Client: The surface my minibinder covers combines strands with neighbouring helices and loops, on a suppressor of fused domain protein from the Bacillus cereus group.

The target is: MLYVLEFPKNEDRPVWTYVTLGMSAEYMTNGAKGELIWLNANRNDEIIDLLAGLAHYPFIDETSFDYGDTISNADAESDFSMNVLLVSPAVIEAGESPELMEFFEEKELDLFWLLSIHQAEKEYMMEQGDGDISVLFDLWLEKEIDTETFCDPYRLSTV

My starting design is: MEVEFREDGTIIIKPDPGDTLEKLLKLIEAIYEFIMEYYEKGLEDLSKEEEEEIIEEIVKKVEKQ

Predicted structure:
Amino acid sequence: MLYVLEFPKNEDRPVWTYVTLGMSAEYMTNGAKGELIWLNANRNDEIIDLLAGLAHYPFIDETSFDYGDTISNADAESDFSMNVLLVSPAVIEAGESPELMEFFEEKELDLFWLLSIHQAEKEYMMEQGDGDISVLFDLWLEKEIDTETFCDPYRLSTV
Amino acid sequence: MEVEFREDGTIIIKPDPGDTLEKLLKLIEAIYEFIMEYYEKGLEDLSKEEEEEIIEEIVKKVEKQ
């Protein structure tokens, strides 16, 4: 069974939050178990369908999610202007929701933040950082991009 | 908080004024534990209606905490 929880944004958390529950019922090929999280500036029910599909992907294709992975096959029917998903550590939740991260840690579960980026940003990460996500986060920190802009699916490329 | 069930399995959480992130995290934990019990005990014969009743009971229990 697979659930997708949709949490509305509020004054303290200016993004809609989508979390899967049930992907962690099976081990991926790398021996990990986890769930997906998606942060979005606006409500969008297409994210639910996207996450439900992606939560099955490792088990259909006999693969795994790892931090730093990218998924470049964005559906043209998607309401996203960006066509790359970066598999990131949940760095926002680590700072803002330590109890959630403690729950995941105690259960030995990963929480994979699926983050929309531009193809040019993926290329920057690969060329300037040799696949290290931190070069993108350092860039975005330097540019002072706020959370709502960062989670806007229509944002411009930062490179 | 209000809970809505979609036929695609989505749970939509609508917080009330005063609902906390702590309650939402407790809800995530409680649903996760139900999912693990479901697979561990082989509860695949639950109807959709029975499953929704269990989720509604979980939400009520979290609301009381």

Consultant: The binder's second strand pairs with the backbone of target Val4 and Glu6, while its first helix lies across a largely hydrophobic face. All structures and outcomes here are computed rather than measured, with each effect inferred by comparing predicted interfaces.

Client: Binder Leu21, in the first helix, only grazes target Ser97. I'm considering ordering Leu21→Gln. Does it bind better or worse?

Consultant: Neither, it's predicted to be about the same. Gln21 hydrogen-bonds to target Glu99, but water may compete for such a bond. The starting sequence remains the working design.

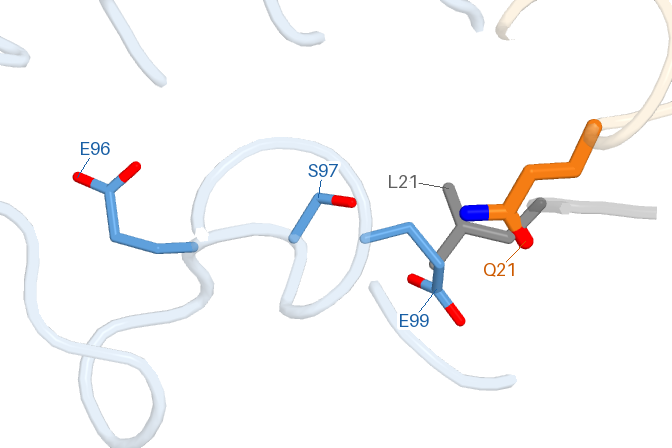
Binder Leu21→Gln beside target Ser97 and Glu99, with the old side chain gray, the new one orange and target residues blue. Each close-up shows one of several predicted models, with close polar atoms joined by dashes; some don't hold up in repeat predictions, and the text doesn't count them.

Client: In that helix, Ile31 touches target Tyr3 and Leu21, and Ile35 touches target Met1 and Leu21. Does Ile31→Met with Ile35→Tyr enhance affinity?

Consultant: No, predicted affinity is greatly diminished. Met31 keeps the same partners, while Tyr35 hydrogen-bonds to the backbone of target Met1 and Gly22. Binder Phe34 loses target Met1, so the added bulk may disturb the helix's fit, though neither mutation can be blamed individually.

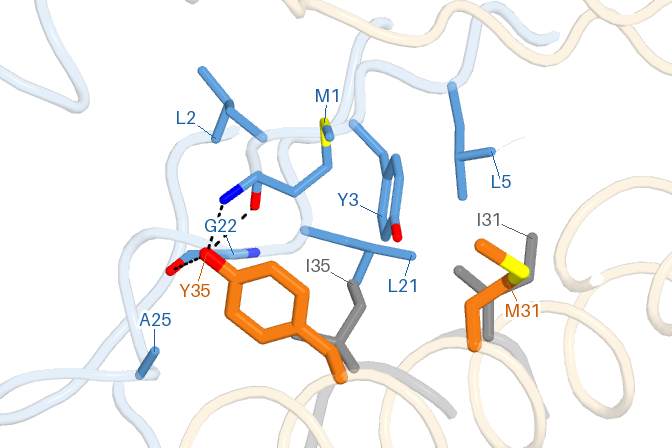
Binder Ile31→Met and Ile35→Tyr with target Met1, Tyr3, Leu21 and Gly22.

Client: Tyr32, mid-helix, rests against target Phe103, Lys107 and Leu109. Would binding suffer with Tyr32→Phe?

Consultant: No, it's actually predicted to improve. Phe32 keeps those partners and adds target Leu21, Glu35 and Phe104, while binder Glu29 gains a salt bridge to Lys107. Without its hydroxyl, the ring probably settles more easily into this mostly nonpolar patch. This becomes the working design.

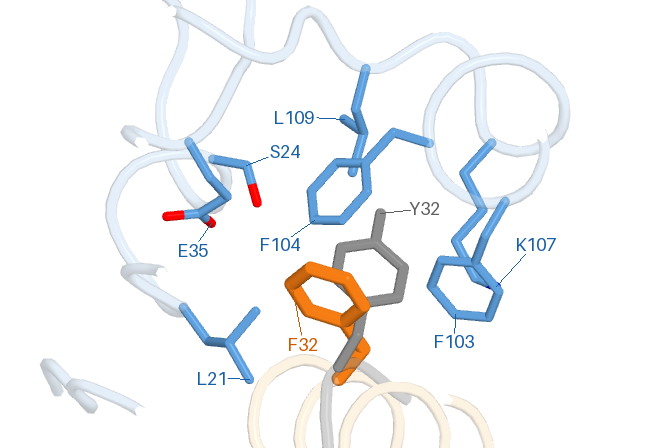
Binder Tyr32→Phe among target Leu21, Phe103, Phe104, Lys107 and Leu109.

Client: Besides forming that bridge, Glu29 touches target Phe103. Is Glu29→Asp better or worse?

Consultant: Worse; predicted binding drops. Asp29 retains both interactions, so the contacts don't explain it. Aspartate's lower helix propensity may contribute. Glu29 stays.

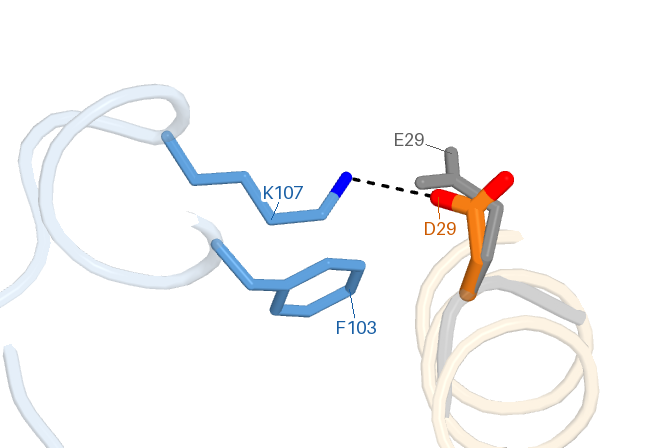
Binder Glu29→Asp beside target Phe103 and Lys107.

Client: Suppose Glu29→Asp comes with Lys14→Arg, Tyr38→Asp and Glu56→Arg. Lys14, on the pairing strand, bridges to target Glu6 near target Arg43. Tyr38, in the first helix, touches target Met1, and Glu56, in the second, has no steady partner. Is affinity enhanced?

Consultant: No, it's sharply diminished in the prediction. Arg14 adds a bridge to target Asp45, Asp29 and Asp38 keep their partners, and Arg56 finds none. Binder Tyr39 loses its hydrogen bond to the Met1 backbone. Two helical aspartates may be costly, but the mutations' shares are unclear.

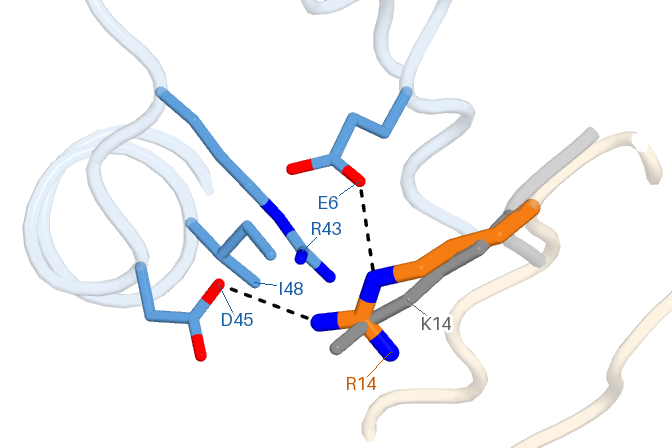
Binder Lys14→Arg with target Glu6, Arg43 and Asp45.

Client: In the working design, Ile35 leans on target Tyr3. Would Ile35→Leu hurt binding?

Consultant: Yes, modelled binding suffers badly. Leu35 reaches target Met1 and Leu21 as well as Tyr3, but the binder loses contacts with target Phe7, Pro8 and Phe103 elsewhere. Isoleucine's shape may help seat the whole binder.

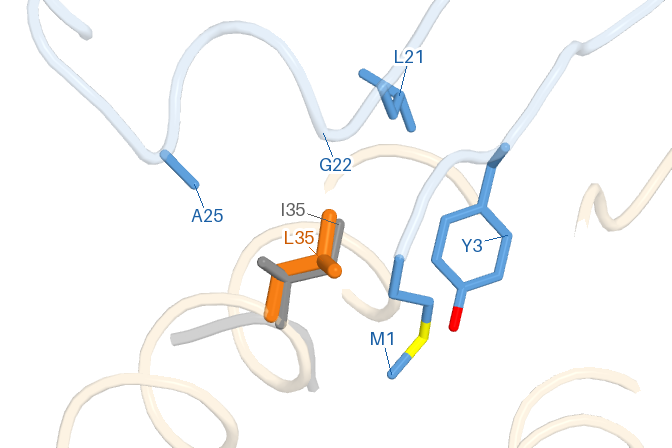
Binder Ile35→Leu with target Met1, Tyr3 and Leu21.

Client: Returning to Tyr38, against target Met1, does Tyr38→Phe raise affinity?

Consultant: No, computed affinity is much lower. Phe38 still touches Met1, while binder Glu29 loses its bridge to target Lys107. The hydroxyl seems to matter, although the local contacts don't show why.

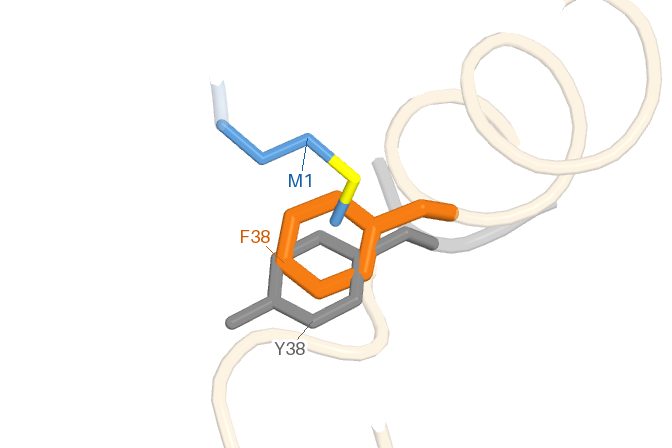
Binder Tyr38→Phe beside target Met1.

Client: What about a larger ring against that methionine? Does Tyr38→Trp bind better or worse?

Consultant: Far worse, the predictions say. Trp38 keeps Met1, but the same bridge disappears, as does binder Pro17's contact with target Pro8. Being aromatic is apparently not enough here.

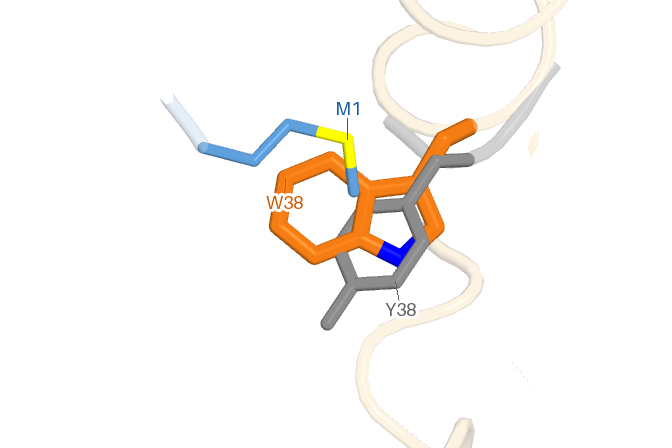
Binder Tyr38→Trp beside target Met1.

Client: Leu25, in the first helix, sits against target Glu99, Leu100 and Phe103. If I combine Leu25→Phe with Tyr38→Ile at the Met1 contact, would binding suffer?

Consultant: Yes, a large loss is predicted. Phe25 lacks the Phe103 contact, and Ile38 still meets Met1. Given the other mutants at position 38, losing tyrosine might suffice, so Phe25's own effect is unknown.

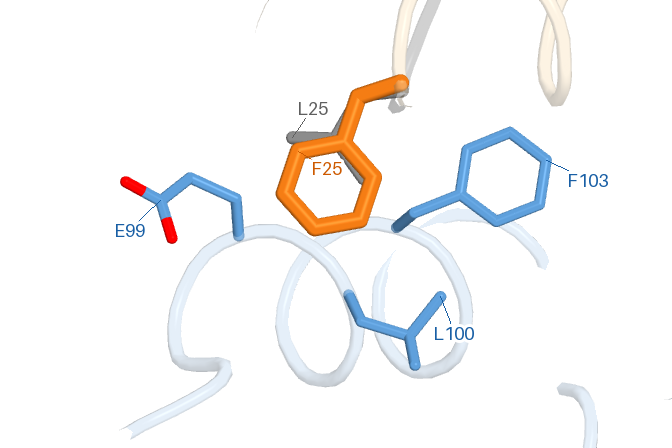
Binder Leu25→Phe with target Glu99, Leu100 and Phe103.

Client: Pro17, in the loop after the pairing strand, nestles against target Pro8. Does Pro17→Ser enhance affinity?

Consultant: No, expected affinity falls steeply. Ser17 hardly reaches Pro8, and the first helix loses contacts with target Glu99, Phe103 and Lys107. Proline's rigidity may help position that helix. The working design still carries only Tyr32→Phe.

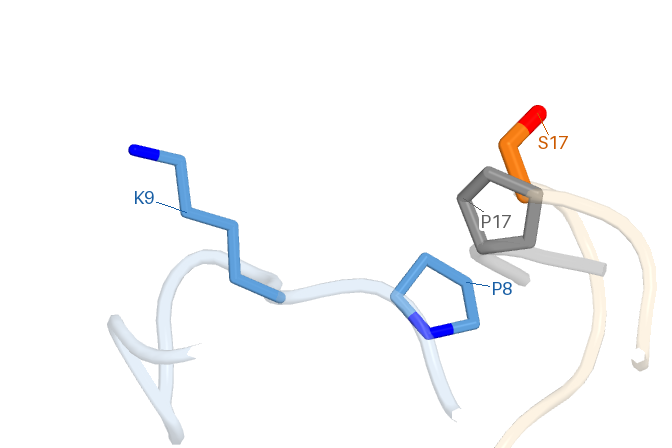
Binder Pro17→Ser beside target Pro8 and Lys9.

Client: Ile11 pairs with the backbone of target Leu2 and Val4 and touches Tyr3, while Lys14 bridges to target Glu6. If I order Ile11→Thr with Lys14→Arg, is that better or worse?

Consultant: Better; predicted binding improves. Thr11 preserves those contacts, and its branched shape suits a strand. Arg14 bridges to both Glu6 and Asp45 on the target, despite the target's Arg43 nearby. That extra bridge plausibly helps, though neither mutation is isolated. Both enter the working design.

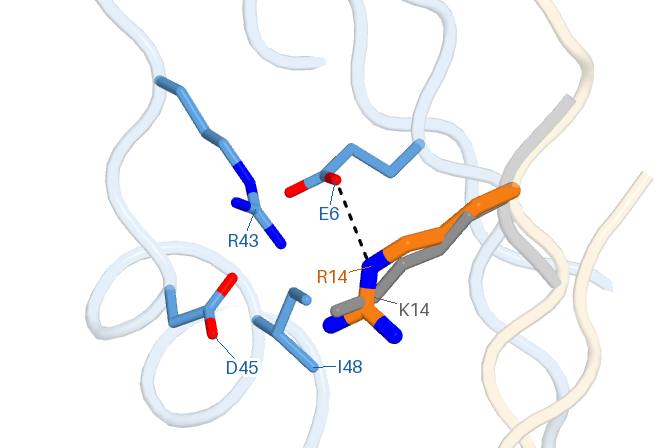
Binder Lys14→Arg with target Glu6, Arg43, Asp45 and Ile48.

Client: Consider Ile12→Gln, Arg14→Gln, Glu29→Met and Glu51→Leu together. Ile12 touches target Ile48, Arg14 and Glu29 make their salt bridges, and Glu51, in the second helix, hydrogen-bonds to target Tyr3. Is affinity enhanced?

Consultant: No, it's predicted to be greatly diminished. This mutant can't be placed reliably on the target, so its contacts are unknown. Removing three charged partners and a hydrophobic contact at once may leave too little to anchor it.

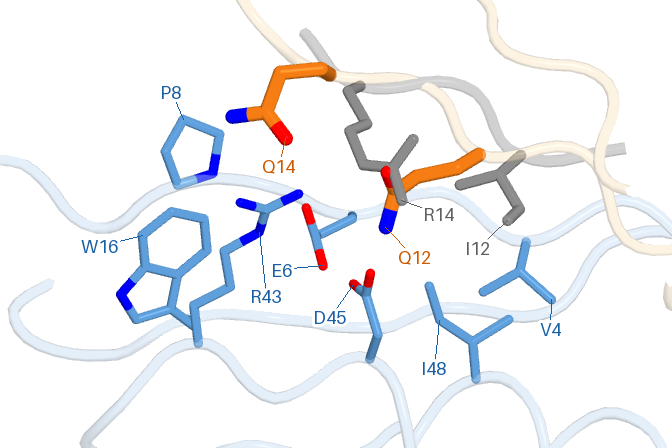
Binder Ile12→Gln and Arg14→Gln, laid onto the earlier design's pose, near target Glu6, Asp45 and Ile48.

Client: Ile28, in the first helix, contacts target Leu5, Leu21 and Phe103. Would Ile28→Thr weaken binding?

Consultant: No, modelled binding actually improves. Thr28 keeps all three partners, and binder Pro15 gains target Glu6 and Pro8, although Arg14 loses its Glu6 bridge. A smaller side chain may let the binder settle differently. Thr28 is carried forward.

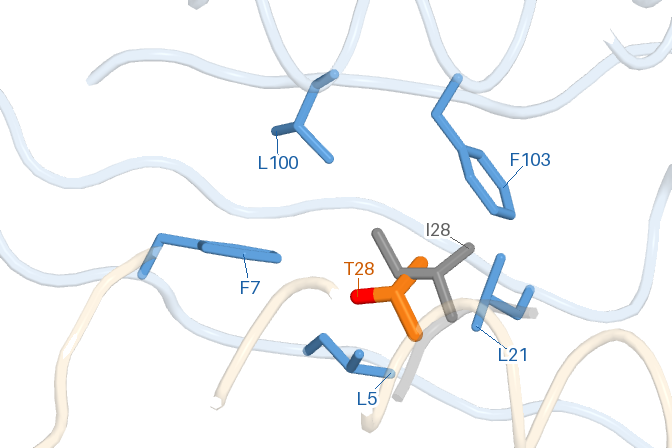
Binder Ile28→Thr among target Leu5, Leu21 and Phe103.

Client: In this working design, Glu51 lies against target Met1. Does Glu51→Ala bind better or worse?

Consultant: Worse; computed binding drops. Ala51 only brushes Met1, and binder Tyr39 loses its packing there too. Alanine is probably too short to support this end of the interface, so Glu51 stays.

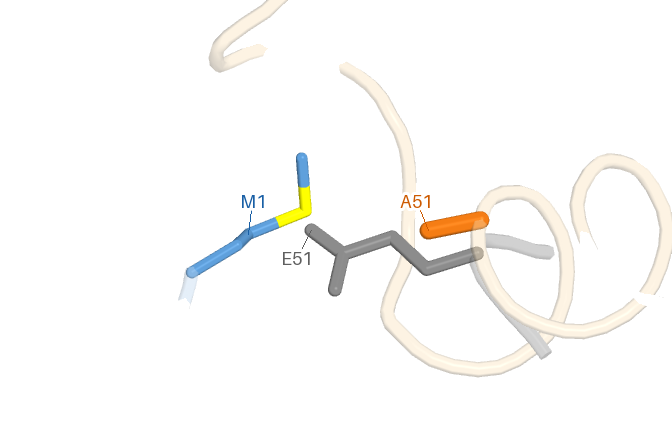
Binder Glu51→Ala beside target Met1.

Client: Loop residue Pro15 touches target Glu6 and Pro8. In the first helix, Leu24 touches target Phe7 and Pro8, Glu29 touches target Phe103, and Tyr39 contacts target Met1 and Ala25. Do Pro15→Ala, Leu24→Glu, Glu29→Asp and Tyr39→Gln together enhance affinity?

Consultant: Yes, predicted affinity is enhanced. Ala15, which has the amide hydrogen proline lacks, makes a backbone hydrogen bond with target Glu6. Glu24 keeps Phe7 and bridges to target Arg13, Asp29 bridges to target Lys107, and Gln39 hydrogen-bonds to the Ala25 backbone. Longer strand pairing and added charge pairs may explain the gain, but no single mutation earns the credit, and Asp29 alone is unfavorable in the earlier design. All four join the working design.

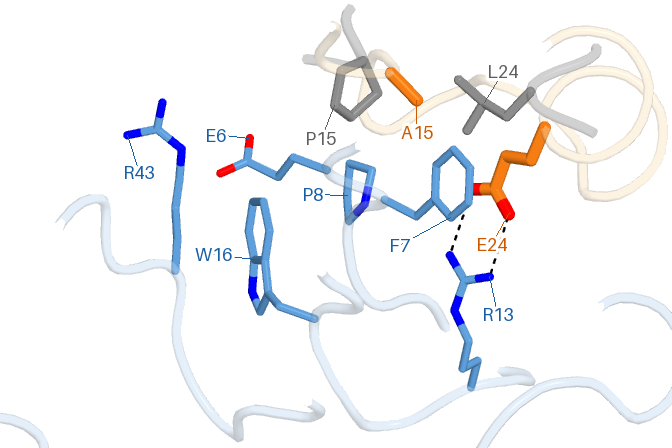
Binder Pro15→Ala and Leu24→Glu with target Glu6, Phe7, Pro8 and Arg13.

Client: Leu27, also in the first helix, covers target Leu5. Would binding suffer with Leu27→Glu?

Consultant: Yes, it's predicted to suffer severely. Glu27 makes no lasting target contact, Glu24 loses its bridge, and Thr28 loses target Leu21 and Phe103. A carboxylate probably fits poorly against this nonpolar strand face. Leu27 stays.

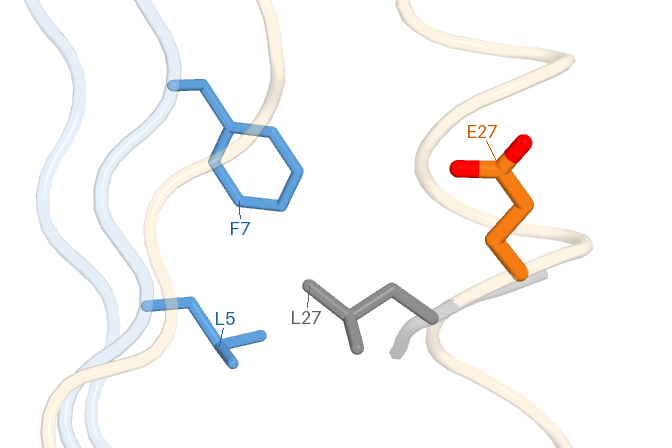
Binder Leu27→Glu beside target Leu5 and Phe7.

Client: Which design comes out best overall?

Consultant: The one carrying Ile11→Thr, Lys14→Arg, Pro15→Ala, Leu24→Glu, Ile28→Thr, Glu29→Asp, Tyr32→Phe and Tyr39→Gln. It's predicted to bind far better than the start, with a confidently modelled interface.

Its sequence is: MEVEFREDGTTIIRADPGDTLEKELKLTDAIFEFIMEYQEKGLEDLSKEEEEEIIEEIVKKVEKQ

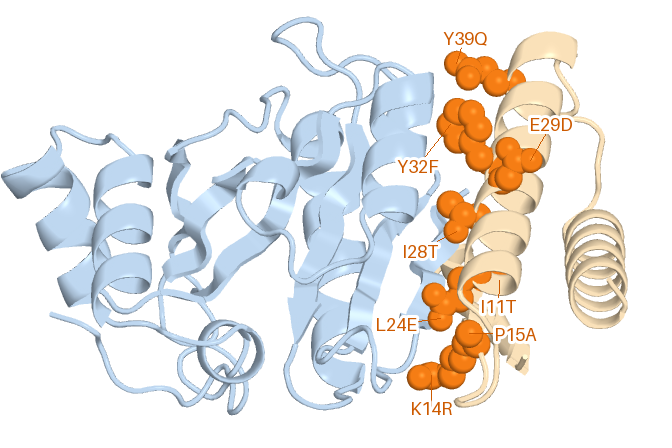
The whole final complex, with the target pale blue, the binder pale orange and side chains that differ from the start as orange spheres.

Client: So what does this target want from a binder?

Consultant: The predictions favor backbone pairing from binder positions 11, 13 and 15 to target Leu2, Val4 and Glu6. Beside that strand, they favor a closely fitted, mostly nonpolar helix face: Leu27 and a compact Thr28 over target Leu5, Ile31 and Ile35 over target Tyr3 and Leu21, and Phe32 against target Phe103 and Leu109.

Around that core they favor complementary charges, although the gains come from combined mutations: binder Arg14 for target Glu6 and Asp45, Glu24 for target Arg13, and an acid at 29 for target Lys107. They also favor keeping binder Pro17, Tyr38 and Glu51, and avoiding an acid at 27 or leucine at 35. Extra contacts at one position are a poor guide when packing is lost elsewhere.